A histidine flanked by hydrophobic side chains marks this site on the glucose-specific phosphotransferase enzyme IIA component from Eubacteriales, the target for a 68-residue minibinder. All structures and binding effects described here were predicted by computation, and none was measured.

Target sequence: MLLAPVGSTPADFSVSINGFVQNISLEVPMGLFTRKKKKFEILAPLTGKAVPVSETPDSVFSGKVLGDGVTILPENGEVVAPVAGKVVNIAHSYHALCIEGDDGAEVLIHLGINTVELKGKGFCCHIKQGDHVQAGQKLMNMDLEFIKEQGYSTASPCIVTNLTDLKNLSLQTGDAKAGETVVVQYEK

Starting binder: SRRRVLDIAAALAERALRRGADEREYRRAKEIIRRLRQTPGPLSNDEIVDILVTIFPEIFAGLPEAVR

Predicted structure:
Amino acid sequence: MLLAPVGSTPADFSVSINGFVQNISLEVPMGLFTRKKKKFEILAPLTGKAVPVSETPDSVFSGKVLGDGVTILPENGEVVAPVAGKVVNIAHSYHALCIEGDDGAEVLIHLGINTVELKGKGFCCHIKQGDHVQAGQKLMNMDLEFIKEQGYSTASPCIVTNLTDLKNLSLQTGDAKAGETVVVQYEK
Amino acid sequence: SRRRVLDIAAALAERALRRGADEREYRRAKEIIRRLRQTPGPLSNDEIVDILVTIFPEIFAGLPEAVR
Repeated sequence: MLLAPVGSTPADFSVSINGFVQNISLEVPMGLFTRKKKKFEILAPLTGKAVPVSETPDSVFSGKVLGDGVTILPENGEVVAPVAGKVVNIAHSYHALCIEGDDGAEVLIHLGINTVELKGKGFCCHIKQGDHVQAGQKLMNMDLEFIKEQGYSTASPCIVTNLTDLKNLSLQTGDAKAGETVVVQYEK
Repeated sequence: SRRRVLDIAAALAERALRRGADEREYRRAKEIIRRLRQTPGPLSNDEIVDILVTIFPEIFAGLPEAVR
């Protein structure tokens, strides 16, 4: 019970105040009592260099047809959950998955470009469709050297696909560590 | 062709709406199809199909078979 007890009734503290939690703690408490909009975060799903999705070497991704976000140029093939949420789909070739985040963002992770053509080769999946995952939880491994040897880009978009549900989306680019570096922030 | 794939996808989205799919998901799917029609590029039809299934599995589960 998270309570900010700032009002008081004399005989007890059942109360309230302060901007308003406080009462009651609340099951939804802190966001209810702040005057600032809560910021939500999406973590890098891969370790590497994060660039804006507009720099992806494919016009569907770079044109933001599917949404906005970053593309990771990975240096490590371990793929982790960028948000806590439900894995709503895993592509049959394991090169893409979509997570419905607990905070409201629907996130597509697409591993490489045109990598559906590998038919699952180069990917190892550690989760199942329908699983609930925590941010930073291992999802999959992609074999970067194999994918490059086959002639495919490993550039991997991480896209919010439901932009119309969200506000003030901002990107954080540069060096990123999987499950640690914030790459996207948004408000609801 | 991409046009054929997207025409089939649009028909599947209409069918899903008639069968009670979420109207918001239907509208999102239709807008992505519209933008895909306007976006030339090298992304293969197999990739387009797979992306649509990945984002909207309930609407497009039958799309791979329908375009075969």

That histidine, the target's His110, hydrogen-bonded to binder Glu47 in the starting model. The binder also covered the target's Val60, Phe61, Val65 and Leu66 and reached its acidic Asp58 and Glu106. Each variant below carried one binder mutation and was compared with the reference, meaning the best design up to that point.

Glu23Pro changed a helix 2 residue with no lasting target contact. The variant was predicted to engage the target more strongly than the starting binder and became the reference. Proline made no lasting contact either, so any benefit probably arose within the binder, perhaps from a stiffer backbone.

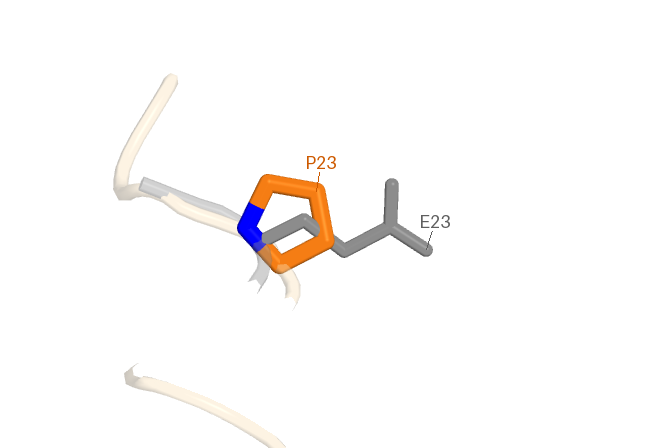
Glu23Pro, with the old side chain gray and the new one orange; target residues, blue in close-ups, are too distant to appear here. Throughout, dashed lines are the polar contacts of just the one model drawn; some don't hold up in repeat predictions, and the text doesn't count them.

Leu43Tyr replaced a loop leucine that lay against the target's Asp58, Val60 and Phe61 and made a backbone hydrogen bond to Asp58. This was a far weaker predicted hit than the reference. Tyrosine kept only the Val60 contact, and neighboring binder Pro42 lost its hold on target Asp58 and Asn114, suggesting that the ring did not fit.

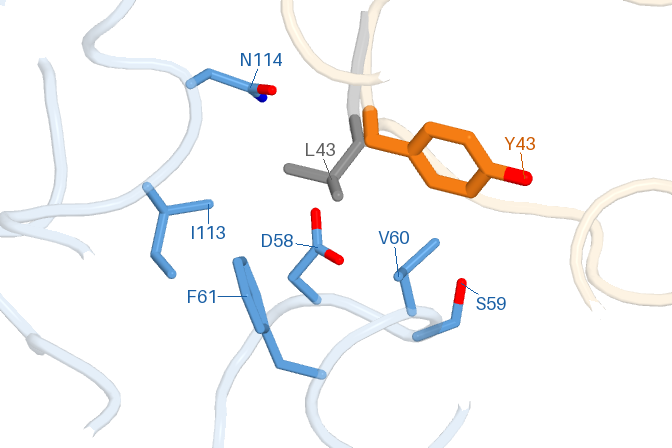
Leu43Tyr near target Asp58, Val60, Phe61 and Asn114.

Asp46Ser altered a helix 3 residue that only grazed target Val116. The binder was now expected to bind less readily. Serine grazed the same valine, while contacts elsewhere were both gained and lost, leaving no clear explanation.

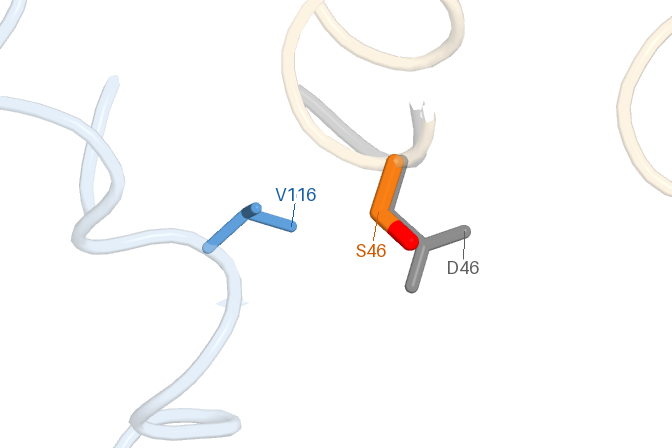
Asp46Ser beside target Val116.

Ile32Ala shortened a helix 2 side chain in light contact with target Val65 and Leu66. The modelled variant engaged the target far less strongly than the reference. Alanine had no persistent target contact, but so small a loss hardly explains the drop. The isoleucine may also have supported the binder's own fold.

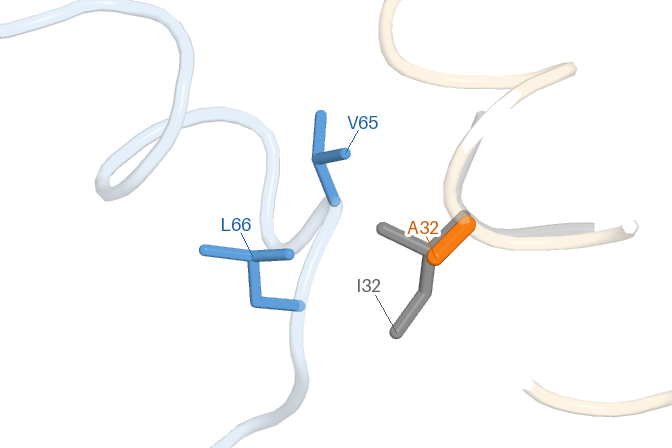
Ile32Ala opposite target Val65 and Leu66.

Arg28His replaced a helix 2 arginine that formed a salt bridge with the target's Glu106, hydrogen-bonded to its Thr161 backbone and leaned on its Asn162. The prediction was a weaker hit. Histidine preserved the backbone bond but lost the salt bridge, presumably because it is shorter and mostly uncharged.

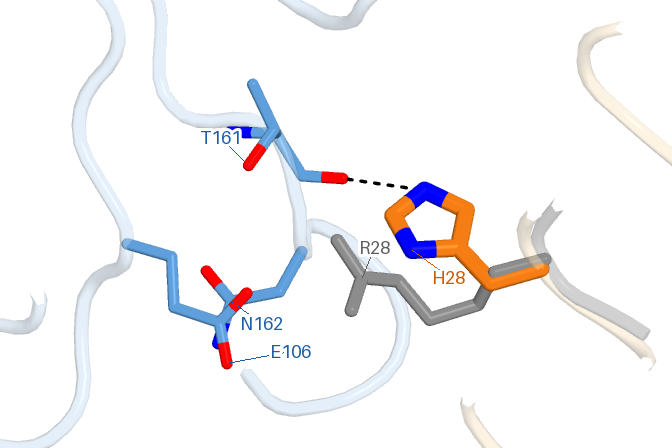
Arg28His with target Glu106, Thr161 and Asn162.

Glu47His changed the helix 3 glutamate that hydrogen-bonded to target His95, His110 and the backbone of Thr115 and Val116. The binder was predicted to bind about as before, and the reference stood. The pose shifted, with the new histidine bonding to target Asp58 and resting against Phe61, so different contacts may have made up for those lost.

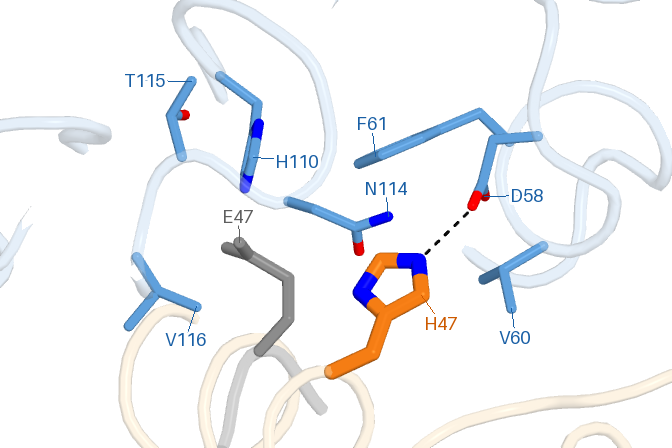
Glu47His among target Asp58, Phe61, His110, Thr115 and Val116.

Arg28Met put a long, neutral side chain in place of the arginine paired with target Glu106. Computed engagement was far weaker than for the reference. Methionine touched only target Asn162, with neither the salt bridge nor the Thr161 hydrogen bond. Since histidine kept that bond and suffered less, both polar interactions probably mattered.

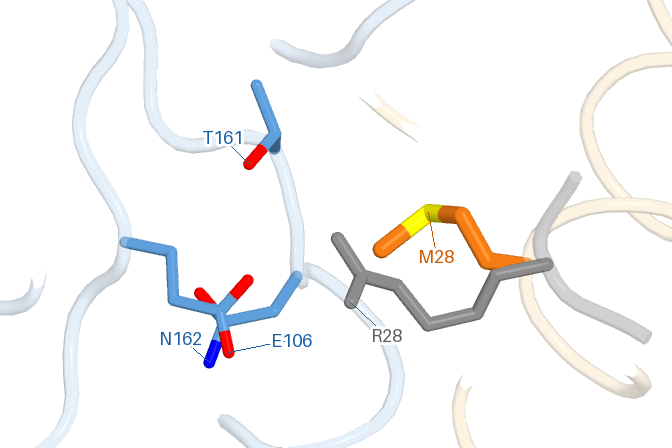
Arg28Met with target Glu106, Thr161 and Asn162.

Thr54Val swapped a hydroxyl for a methyl where helix 3 met target Ala96, Leu97 and Cys98. It gave a comparable predicted hit and was not kept. Valine sat against target Ala91, Leu97 and Cys98, suggesting that a small branched shape served with or without the hydroxyl.

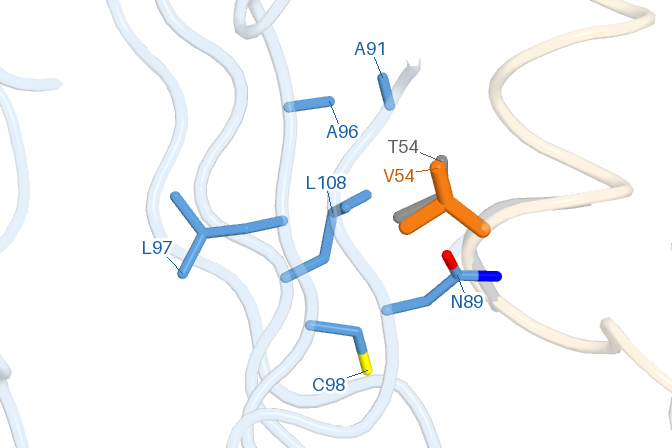
Thr54Val near target Ala91, Ala96, Leu97 and Cys98.

Leu43Asn introduced a polar residue where the loop leucine contacted target Asp58, Val60 and Phe61. The modelled binder now bound less readily. Asparagine hydrogen-bonded to Asp58 and still touched Val60 but lost Phe61, and binder Glu47 lost its bond to target His95. The polar contact apparently could not replace leucine's nonpolar fit.

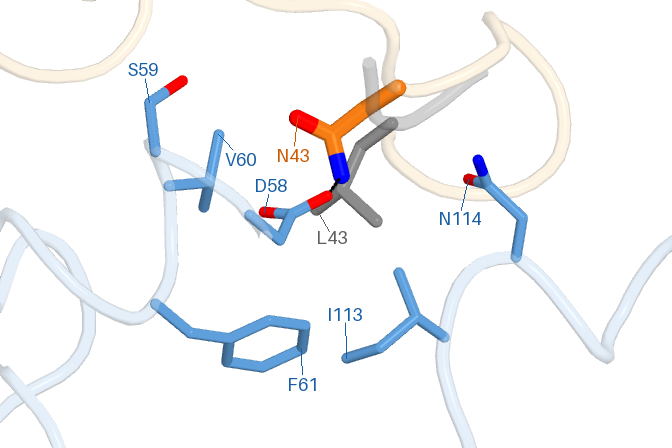
Leu43Asn near target Asp58, Val60, Phe61 and Asn114.

Gly41Ser added a side chain to a loop position that just brushed target Asp58 and Ser59. The variant was predicted to engage more strongly and became the reference, carrying Glu23Pro with it. Serine hydrogen-bonded to Asp58, whose carboxylate is a natural partner for a hydroxyl, and binder Ser44 gained a bond to target Asn114. These gains plausibly outweighed the backbone bonds lost at binder Pro42 and Leu43.

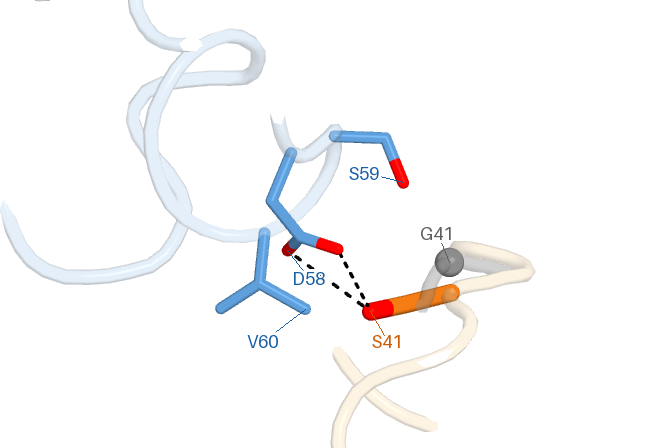
Gly41Ser beside target Asp58, Ser59 and Val60.

Pro64Ala changed a helix 4 residue with no sustained target contact. The computed result was a comparable hit, so proline stayed. Alanine was also off the interface, which probably explains the indifference.

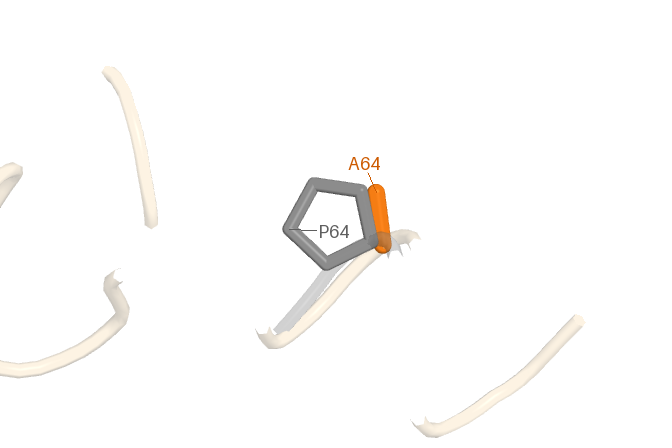
Pro64Ala, with no target residue near enough to draw.

Ser44Tyr enlarged a loop residue that hydrogen-bonded to target Asn114 through both backbone and side chain. The binder was expected to bind much as before, and serine was retained. Tyrosine kept the backbone bond and lay against target Asn114 and Glu117, apparently an even trade for the side-chain bond.

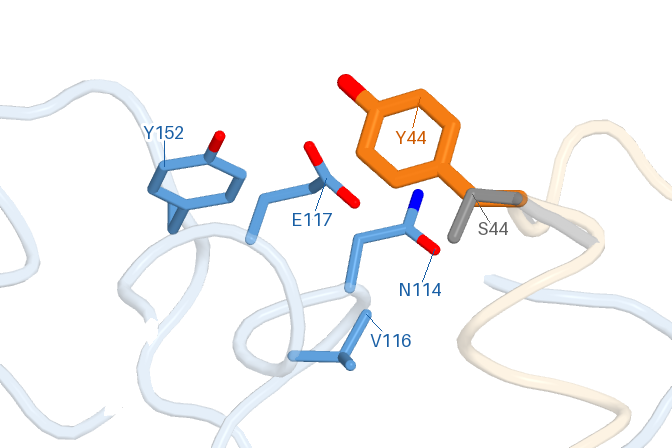
Ser44Tyr with target Asn114, Val116, Glu117 and Tyr152.

Leu43Arg placed a charge on the loop residue that by now contacted target Asp58, Val60 and Asn114. This variant engaged far less strongly than the reference in the prediction. Arginine scarcely reached Asn114, and binder Ser41 and Ser44 lost their hydrogen bonds to the target. Taken with tyrosine and asparagine, this suggested that a medium-sized aliphatic side chain helped seat the loop.

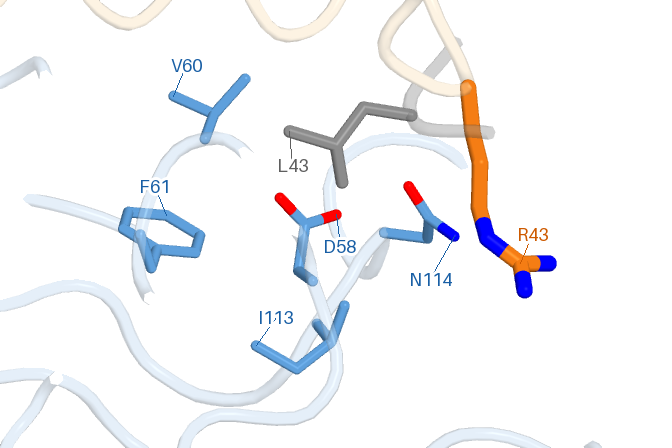
Leu43Arg near target Asp58, Val60, Phe61 and Asn114.

Ile51Glu replaced a helix 3 isoleucine nestled against target Leu66 and His110. The result was a far weaker predicted hit. Glutamate touched the same residues, so the likely cost was burying a carboxylate beside nonpolar surface. Binder Glu47 also lost contacts with target Asn114 and Thr115.

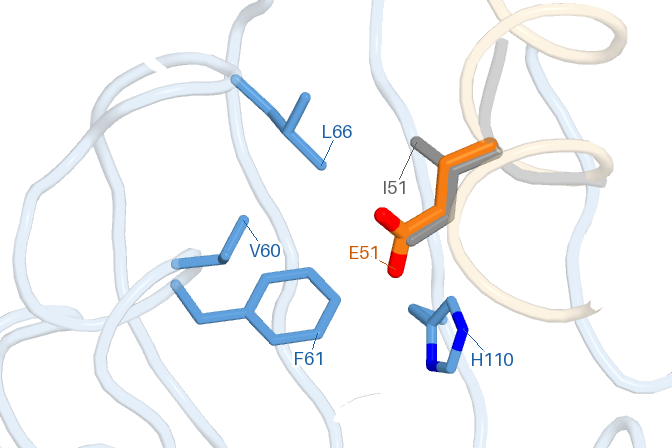
Ile51Glu among target Val60, Phe61, Leu66 and His110.

Arg35Leu removed the charge from a helix 2 residue resting on target Val65. The binder was predicted to bind about as readily as before, and the reference was unchanged. Leucine also rested on Val65, so nonpolar contact seemed sufficient there.

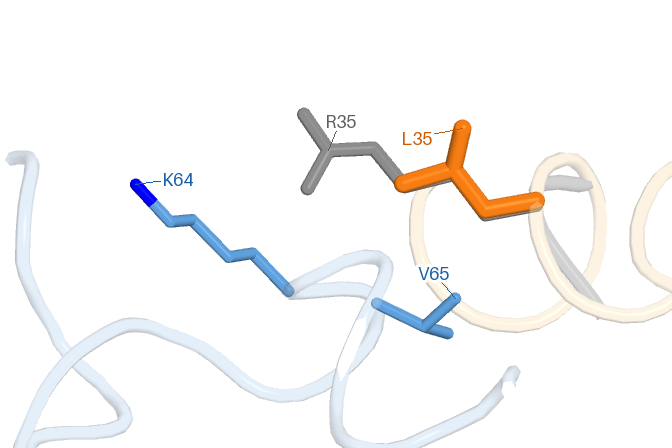
Arg35Leu beside target Lys64 and Val65.

Asp50Ala trimmed a helix 3 aspartate that hydrogen-bonded to target His92 and lay against His95. The variant was predicted to engage more strongly and became the reference. Alanine only skimmed target His95 and Val116, while binder Ser44 gained contact with target Glu117. Those contacts do not readily explain the gain, though stripping water from the aspartate may have cost more than its hydrogen bond repaid.

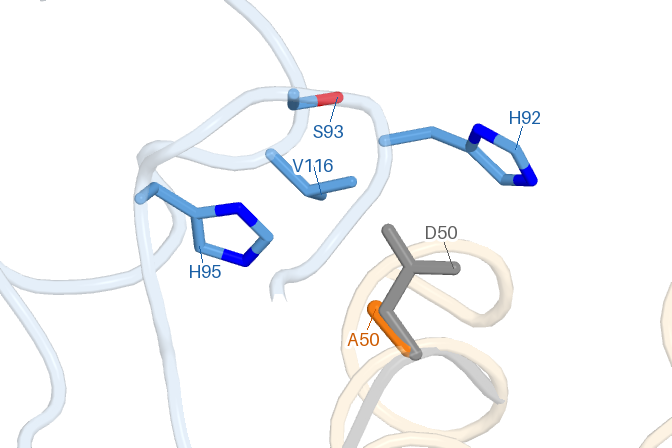
Asp50Ala with target His92, Ser93, His95 and Val116.

Arg24Lys kept the positive charge at a helix 2 position in marginal contact with target Asp165. It was a comparable hit in the model and was not adopted. Lysine formed a salt bridge with Asp165, perhaps too exposed to water to add much.

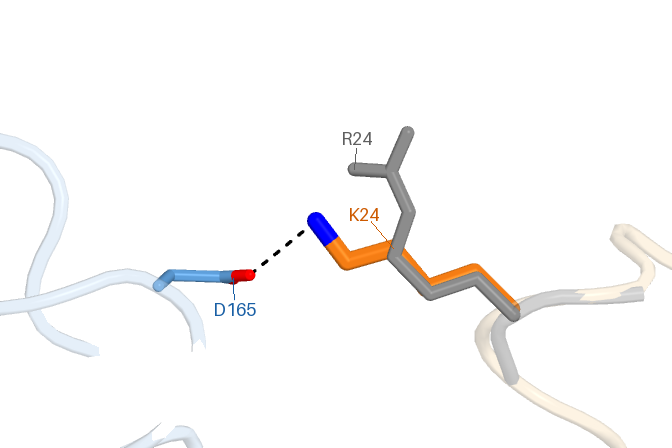
Arg24Lys beside target Asp165.

The best design combined Glu23Pro, Gly41Ser and Asp50Ala. It was predicted to bind far better than the starting binder, with a confidently modelled interface.

Final binder: SRRRVLDIAAALAERALRRGADPREYRRAKEIIRRLRQTPSPLSNDEIVAILVTIFPEIFAGLPEAVR

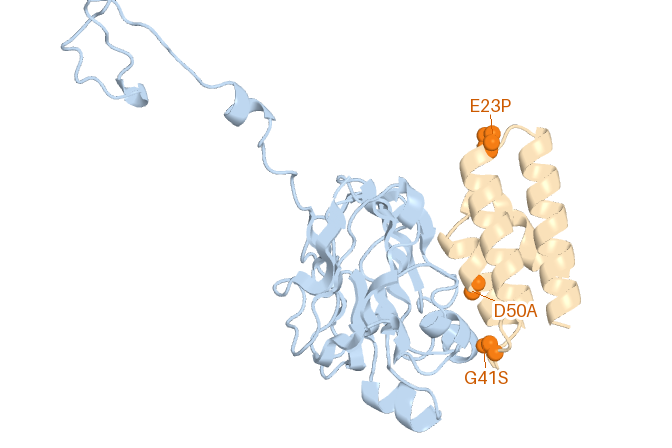
The whole final complex, with the target pale blue, the binder pale orange and the side chains from Glu23Pro, Gly41Ser and Asp50Ala as orange spheres.

Overall, the predictions favored aliphatic side chains at binder positions 32, 43 and 51: isoleucine near target Val65 and Leu66, leucine against Val60, and isoleucine against Leu66 and His110. Around these they favored arginine at 28 to reach target Glu106 and Thr161, and serine at 41 to bond with target Asp58. Binder Leu36, Thr39 and Ile55 also covered the hydrophobic surface but were never varied. For less clear reasons, the models preferred proline to glutamate at 23, aspartate to serine at 46 and alanine to aspartate at 50.

Binder positions 24, 35, 44, 47, 54 and 64 each tolerated the one substitution tried, although the pose shifted with the change at 47. The predictions argued against losing the arginine at 28, shrinking 32 to alanine, putting an acid at 51, or placing an aromatic, polar or charged side chain at 43.